# Tuning an antibody against a MazG domain

The target is a protein from Pseudomonadota that contains the putative catalytic core domain of the NTP pyrophosphohydrolase MazG. The site addressed by our antibody Fv spans stretches of helix and their neighboring loops.

Target sequence: MTDPKFIELIEAATKEAEKAMLKFPQPNYVLLKIAEEAGEVVKEGVHCSEGRGDYKNLKTEITQVIAMLYRLHQEGDQTIGLEPIKNF

Starting antibody: VH: EVQLVQSGAEVKKPGESLKISCQAFGYTSEYHIDEWIRQMPGQGLEWIGLIDPVLSLTNYNENFKGQATLSADKSSSTAYLQWSSLKASDTAMYFCARTELDEGRGPVLQYWGQGTMVTVSS VL: DVVMTQTPLSLPVTPGEPASISCTSGQSVQNKYGVNYLHWYLQKPGQSPKLLIYKASNRDSGVPDRFSGSGSGTDFTLKISRVEAEDVGVYFCSQSIKPPRTFGQGTKLEIK

Predicted starting complex, target first:
Amino acid sequence: MTDPKFIELIEAATKEAEKAMLKFPQPNYVLLKIAEEAGEVVKEGVHCSEGRGDYKNLKTEITQVIAMLYRLHQEGDQTIGLEPIKNF
Amino acid sequence: EVQLVQSGAEVKKPGESLKISCQAFGYTSEYHIDEWIRQMPGQGLEWIGLIDPVLSLTNYNENFKGQATLSADKSSSTAYLQWSSLKASDTAMYFCARTELDEGRGPVLQYWGQGTMVTVSS
Amino acid sequence: DVVMTQTPLSLPVTPGEPASISCTSGQSVQNKYGVNYLHWYLQKPGQSPKLLIYKASNRDSGVPDRFSGSGSGTDFTLKISRVEAEDVGVYFCSQSIKPPRTFGQGTKLEIK
């Protein structure tokens, strides 16, 4: 049974992804952007563990990574010819 | 600002190989793509291919597969173009270009090196 | 490959007068959301190309507002409202909708 708080985060991430797909349409750097957002999660996580971060910011960065993963699922990455993952 | 500095001009004979370097200086993003373009004398621009060192990805123009090889050395912020078995028709100015991650601009060539003139003659 | 065709190939201009360069593509460079992946580069004498206009109509940072781009789908235009001596060089259109990147033949702009 999935945690309702995580379901809310997924829904928020899906909305962010749909906005990004319109604002920054393909061809665009979906895979490279996933790498950047994952790095932001790590950076903010370390800051939080050192007592100088903000858990709200960490949650935002997590939402952004999930948004980009959803985008990869729906559209793939046309800059490198990667098909939408949903097709498989 | 990113500045791309390429290795110097080369004079080659047919059948020889080539290795051109392109080193990045200044403020650079870890998340970038390097691309290579050539310009034959008095002619337009031809895309050779790209390398994305973060994704460990290379993609080549089909016309140059088997001839061109792209590589990168992250420790020195340097990209390389290697070309095997040069022909006189490979005489050209070779440019490196860089795109730093920018979803707003998308896949455009933001920064260019100064070019490396390669002359292939017997 | 998406073929890019520029006209004219040579463009002599009197300083202070307007200039216009046409670029046509063999296939649409417009994506499903109406965004045109057509870009303009300027190669000044003895220099490498520099980005001028991206996505048909957006000026890159530091590009004077006398440069403007327009068009859609397969037909695009770069305009210079008043040509200055520093505008001399070869202008290339380029598409990034579909690999491989392709370029027009170039338009050499010269002062008469």

Residues are numbered sequentially along each chain, not by an antibody scheme. Every structure and binding effect described here is a computational prediction, not a measurement.

## Mutant 1

The heavy chain takes glutamate in place of Ile33, isoleucine in place of Leu101 and leucine in place of Gly106, with tryptophan in place of light-chain Tyr37. This ranks far lower than the start, which remains the working design.

Heavy-chain Ile33 and Leu101 originally lie against target Tyr29 and Leu32. A charge may be unwelcome on that hydrophobic patch, but the mutant has no reliable pose to confirm this.

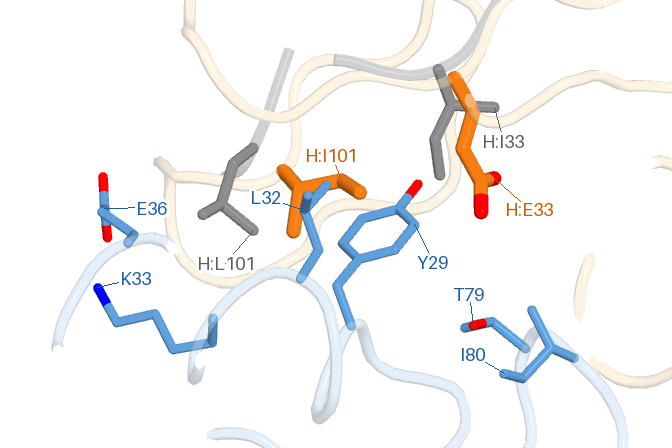
Heavy-chain Ile101 and Glu33 overlaid on the earlier pose near target Tyr29 and Leu32, with old side chains gray, new ones orange and target residues blue. Throughout, dashed lines are the polar contacts of just the one model drawn; the text counts only contacts that most of the models share.

## Mutant 2

With threonine in place of both heavy-chain Ile33 and Glu103, predicted affinity decreases sharply.

Glu103 forms a salt bridge with target Lys33, which short, neutral threonine cannot reproduce, and position 33 loses hydrophobic bulk. The complex is too uncertain to show whether either matters.

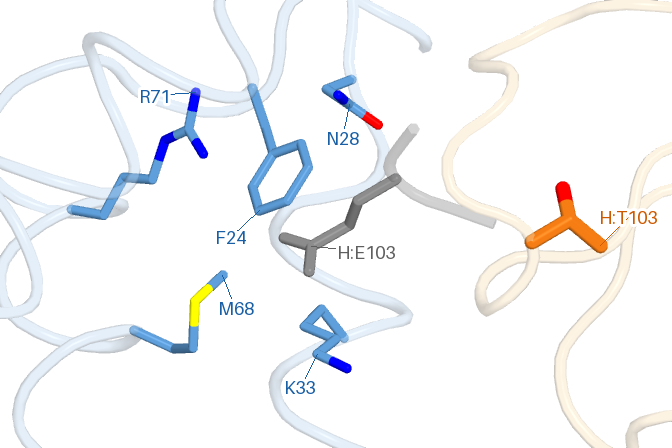
Threonine in place of heavy-chain Glu103, overlaid on the earlier pose near target Phe24, Asn28 and Lys33.

## Mutant 3

Lysine in place of heavy-chain Leu101 and phenylalanine in place of light-chain Ser96 are strongly disfavored by the calculation.

Leu101 touches target Tyr29, Leu32, Lys33 and Glu36, whereas Ser96 only grazes target Pro27. A buried charge or a crowding ring could be responsible, though no dependable pose emerges.

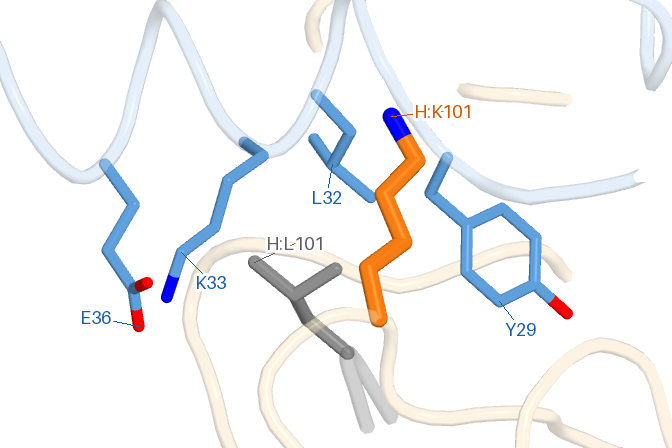
Lysine in place of heavy-chain Leu101, overlaid on the earlier pose near target Tyr29, Leu32 and Glu36.

## Mutant 4

The heavy chain gets phenylalanine in place of Leu57, serine in place of Thr99 and arginine in place of Gly104, alongside phenylalanine in place of light-chain Tyr37. The mutant ranks higher and becomes the working design.

Ser99 adds a hydrogen bond to target Tyr29, Arg104 rests against target Phe24, which glycine hardly reached, and Phe57 keeps the contact with target Ile80. Heavy-chain Asp52 now meets target Leu32. Phe37, lacking a hydroxyl, gives up hydrogen bonds to the backbone of target Pro25 and Gln26. The gains apparently outweigh that loss, although no single mutation can be credited.

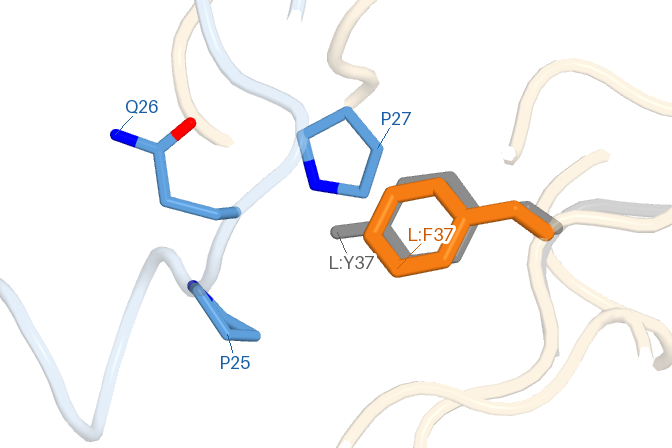
Phenylalanine in place of light-chain Tyr37, beside target Pro25, Gln26 and Pro27.

## Mutant 5

Serine in place of both heavy-chain Ile33 and light-chain Asn31 is expected to enhance affinity, and both mutations are kept.

Ser33 still touches target Tyr29 but lets go of Leu32. Ser31 trades a hydrogen bond to the backbone of target Gln26 for contact with Pro25. Light-chain Tyr33 and Phe37 gain target Met21 and Pro25 respectively, so smaller side chains may let this light-chain loop settle closer.

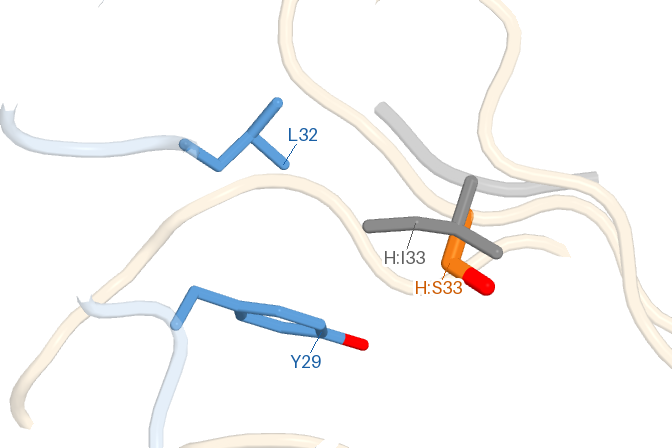
Serine in place of heavy-chain Ile33, beside target Tyr29 and Leu32.

## Mutant 6

Next come glutamate in place of heavy-chain Phe57 and aspartate in place of light-chain Ser31. The pair ranks far below the working design.

These positions face target Ile80 and Pro25, nonpolar residues that offer a carboxylate little in return for shedding water. Without a trustworthy pose, that explanation remains an inference.

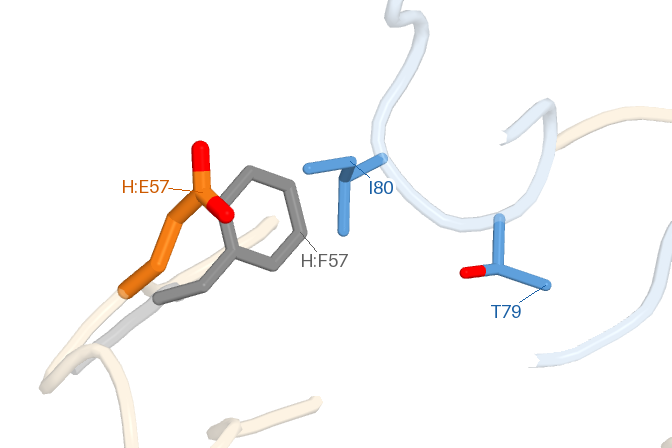
Glutamate in place of heavy-chain Phe57, overlaid on the earlier pose near target Thr79 and Ile80.

## Mutant 7

The heavy chain receives glutamate in place of Leu101, proline in place of Arg104 and asparagine in place of Pro107, with histidine in place of light-chain Tyr33. Predicted affinity decreases greatly.

The antibody cannot be placed with confidence. Glu101 might repel target Glu36, and moving a proline could reshape the loop that covers target Phe24, Pro27 and Tyr29.

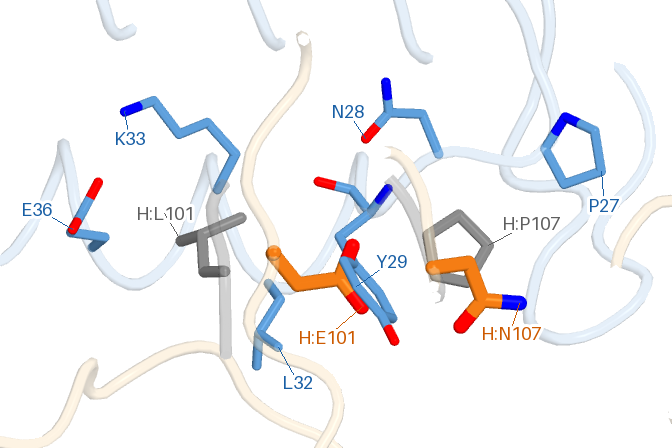
Heavy-chain Glu101 and Asn107 overlaid on the earlier pose near target Pro27, Tyr29 and Glu36.

## Mutant 8

Isoleucine in place of heavy-chain Glu100 and tyrosine in place of heavy-chain Pro107 are disfavored by the calculation.

Position 100 only brushes target Tyr29 either way. Tyr107 keeps Tyr29 but loses target Pro27, and a new hydrogen bond from heavy-chain Ser33 to Tyr29 seems not to compensate. Proline's compact, rigid ring may fit better here.

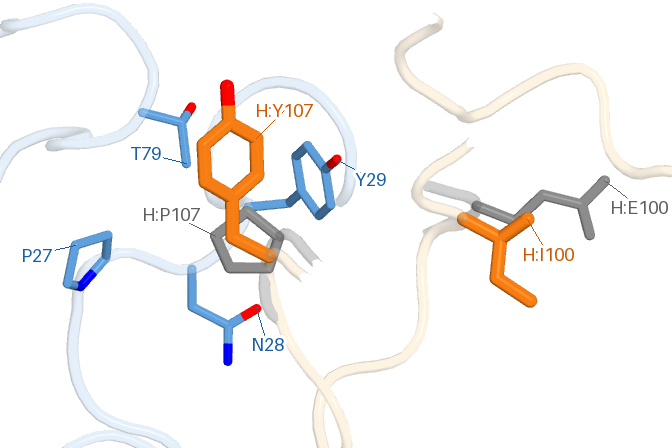
Heavy-chain Tyr107 and Ile100 beside target Pro27, Asn28 and Tyr29.

## Mutant 9

Isoleucine in place of heavy-chain Leu101 joins three light-chain mutations: tryptophan in place of Phe37, lysine in place of Ser96 and threonine in place of Ile97. The combination ranks lower.

Ile101 preserves leucine's contacts, which points toward the light chain. Trp37 hydrogen-bonds to the backbone of target Gln26 but loses Pro25, while Lys96 and Thr97 make no lasting contact. Light-chain Tyr33 shifts from target Met21 and Leu22 toward Gln26 and Glu75.

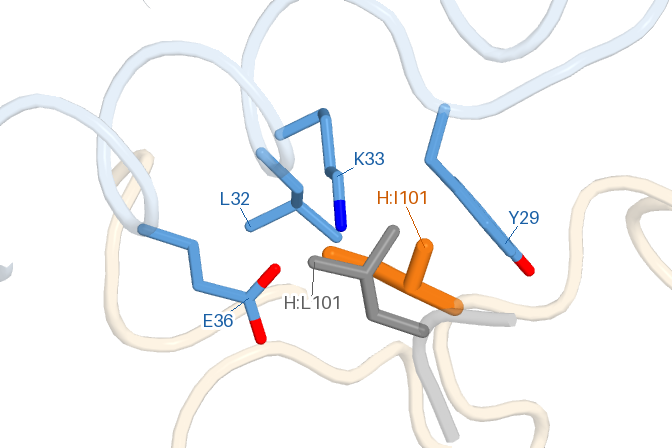
Isoleucine in place of heavy-chain Leu101, beside target Tyr29, Leu32, Lys33 and Glu36.

## Mutant 10

With valine in place of heavy-chain Asp52 and leucine in place of heavy-chain Glu103, predicted affinity increases. This becomes the working design.

Val52 gives target Leu32 a nonpolar neighbor instead of a charged one. Leu103 retains the backbone hydrogen bond to target Asn28 and the contact with Lys33, leaving Phe24 and reaching Met68. Either mutation, or both, may help by making the surface easier to bury.

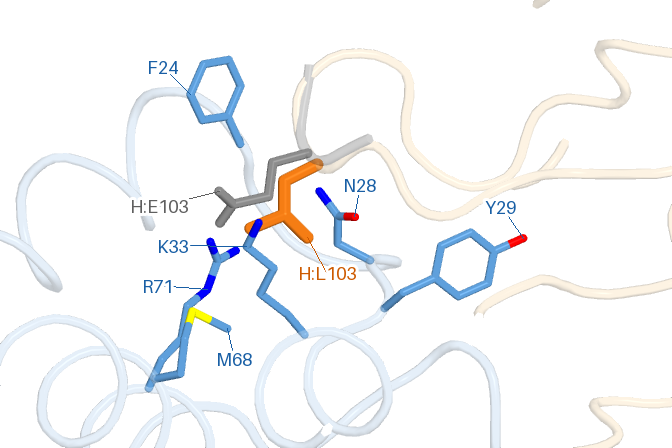
Leucine in place of heavy-chain Glu103, beside target Asn28, Lys33 and Met68.

## Mutant 11

Lysine in place of heavy-chain Leu101 and glutamate in place of heavy-chain Arg104 are expected to reduce affinity severely.

Lys101 forms a salt bridge with target Glu36 but abandons Tyr29, Leu32 and Lys33. Heavy-chain Val54 also loses target Leu32. Glu104 still touches target Phe24, so lost packing looks the likelier cause, though the charge reversal may contribute.

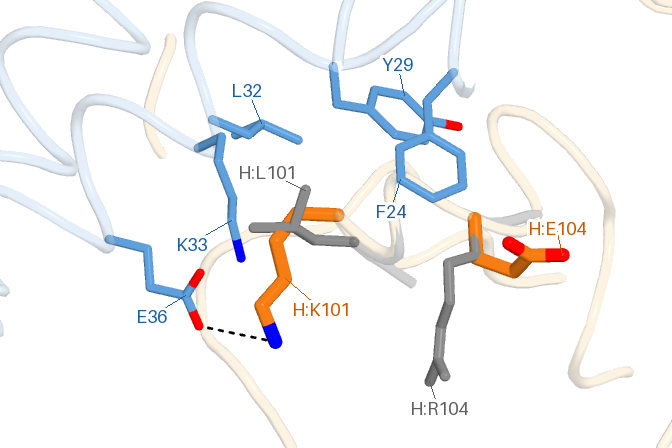
Heavy-chain Lys101 and Glu104 beside target Phe24, Leu32 and Glu36.

## Mutant 12

The heavy chain carries leucine in place of Phe57, lysine in place of Leu101 and glutamate in place of Leu103, with asparagine in place of light-chain Ser31. It ranks far lower.

All but the lysine restore starting residues. Glu103 pairs with target Lys33 and Lys101 with target Glu36, yet Lys101 also sits near the positive charge of Lys33 and, like heavy-chain Val54, loses target Leu32. The salt bridges appear a poor exchange.

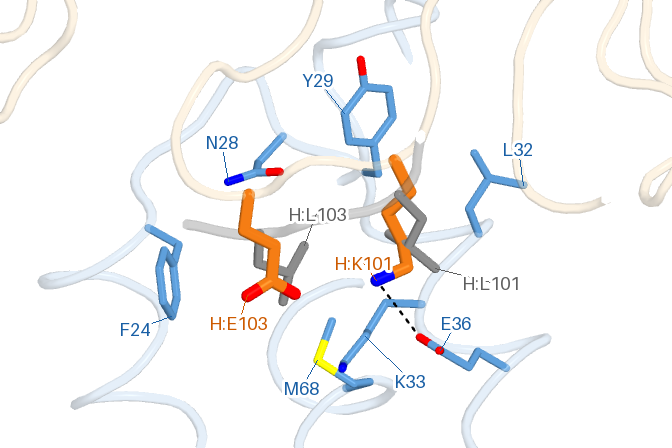
Heavy-chain Glu103 and Lys101 beside target Leu32, Lys33 and Glu36.

## Mutant 13

Here isoleucine stands in place of heavy-chain Arg104, and methionine in place of light-chain Tyr33. Predicted affinity decreases.

Ile104 stays against target Phe24. Met33 holds target Leu22 and Pro25 but misses Met21, and light-chain Ser31 slips off Pro25. A broad aromatic ring may cover this patch better than a flexible chain.

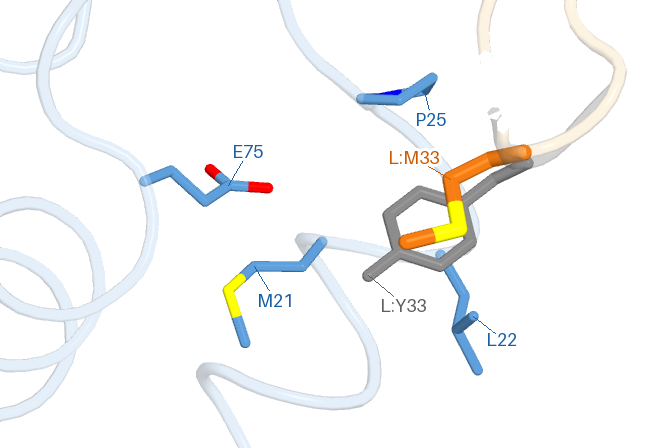
Methionine in place of light-chain Tyr33, beside target Met21, Leu22 and Pro25.

## Mutant 14

Tyrosine in place of heavy-chain Leu55, together with valine in place of light-chain Ile97, is disfavored by the calculation.

Tyr55 touches target Leu31 and Leu32 just as leucine does, while the shorter Val97 scarcely reaches target Pro27. That loss may explain the result, even though heavy-chain Leu103 gains target Tyr29.

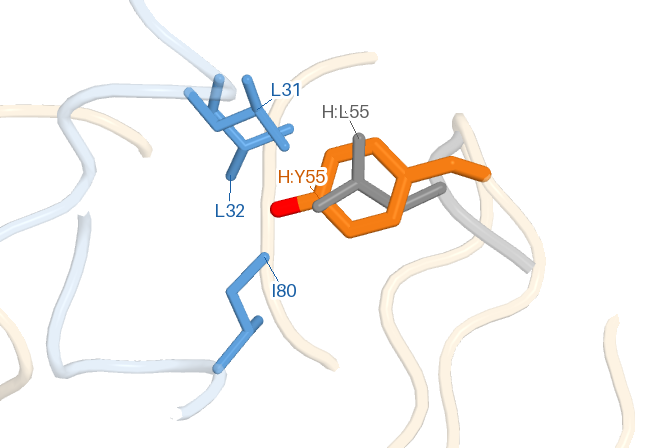
Tyrosine in place of heavy-chain Leu55, beside target Leu31, Leu32 and Ile80.

## Mutant 15

Leucine in place of heavy-chain Phe57 accompanies lysine in place of heavy-chain Leu101. The mutant ranks far lower, leaving the working design unchanged.

Leu57 still meets target Ile80. Lys101 contacts only target Glu36, through a salt bridge and packing, while heavy-chain Val54 and Leu55 both come away from target Leu32. Lysine at 101 is never tested alone, but every mutant carrying it fares very poorly, suggesting that it disrupts the hydrophobic center.

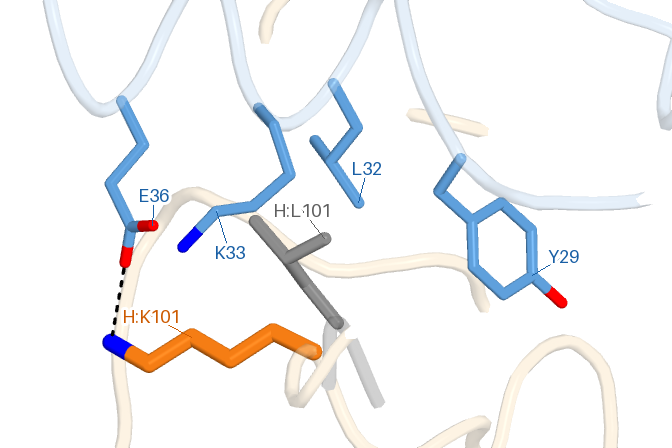
Lysine in place of heavy-chain Leu101, beside target Tyr29, Leu32, Lys33 and Glu36.

## What this target wants

The best design is mutant 10, which includes the mutations of mutants 4 and 5. It ranks far higher than the start, with a confidently predicted interface.

Final sequence: VH: EVQLVQSGAEVKKPGESLKISCQAFGYTSEYHSDEWIRQMPGQGLEWIGLIVPVLSFTNYNENFKGQATLSADKSSSTAYLQWSSLKASDTAMYFCARSELDLRRGPVLQYWGQGTMVTVSS VL: DVVMTQTPLSLPVTPGEPASISCTSGQSVQSKYGVNFLHWYLQKPGQSPKLLIYKASNRDSGVPDRFSGSGSGTDFTLKISRVEAEDVGVYFCSQSIKPPRTFGQGTKLEIK

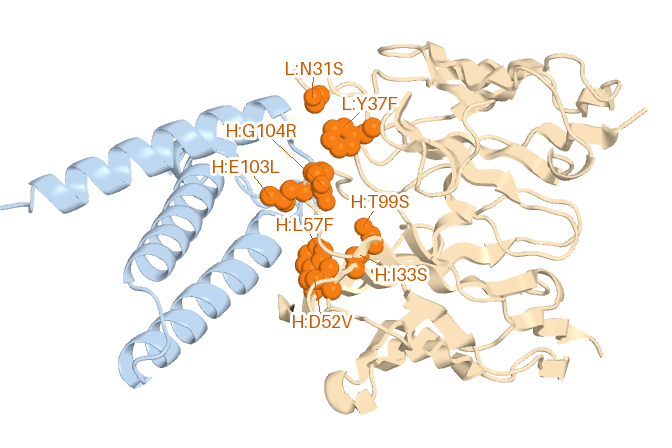
The final complex, with the target pale blue, the antibody pale orange and side chains that differ from the start as orange spheres.

The predictions favor a largely nonpolar cover over target Tyr29, Leu31 and Leu32. Heavy-chain Leu101 is central, supported by Tyr31, Val52, Val54 and Leu55. Small serines at heavy-chain 33 and 99 fit beside target Tyr29, the latter hydrogen-bonding to it. Around this center, heavy-chain Phe57, Leu103 and Arg104 offer sizable side chains to target Ile80, Met68 and Phe24 respectively.

Along the target stretch from Met21 to Pro27, the calculations prefer aromatic light-chain Tyr33 and Phe37, a small light-chain Ser31, and both light-chain Ile97 and heavy-chain Pro107 against Pro27.

They disfavor designs that put a charge at heavy-chain 101, even with a salt bridge, add acids facing nonpolar patches, or loosen the hold on target Pro25 and Pro27. Because the mutations always come in groups, each preference for a single position remains an inference.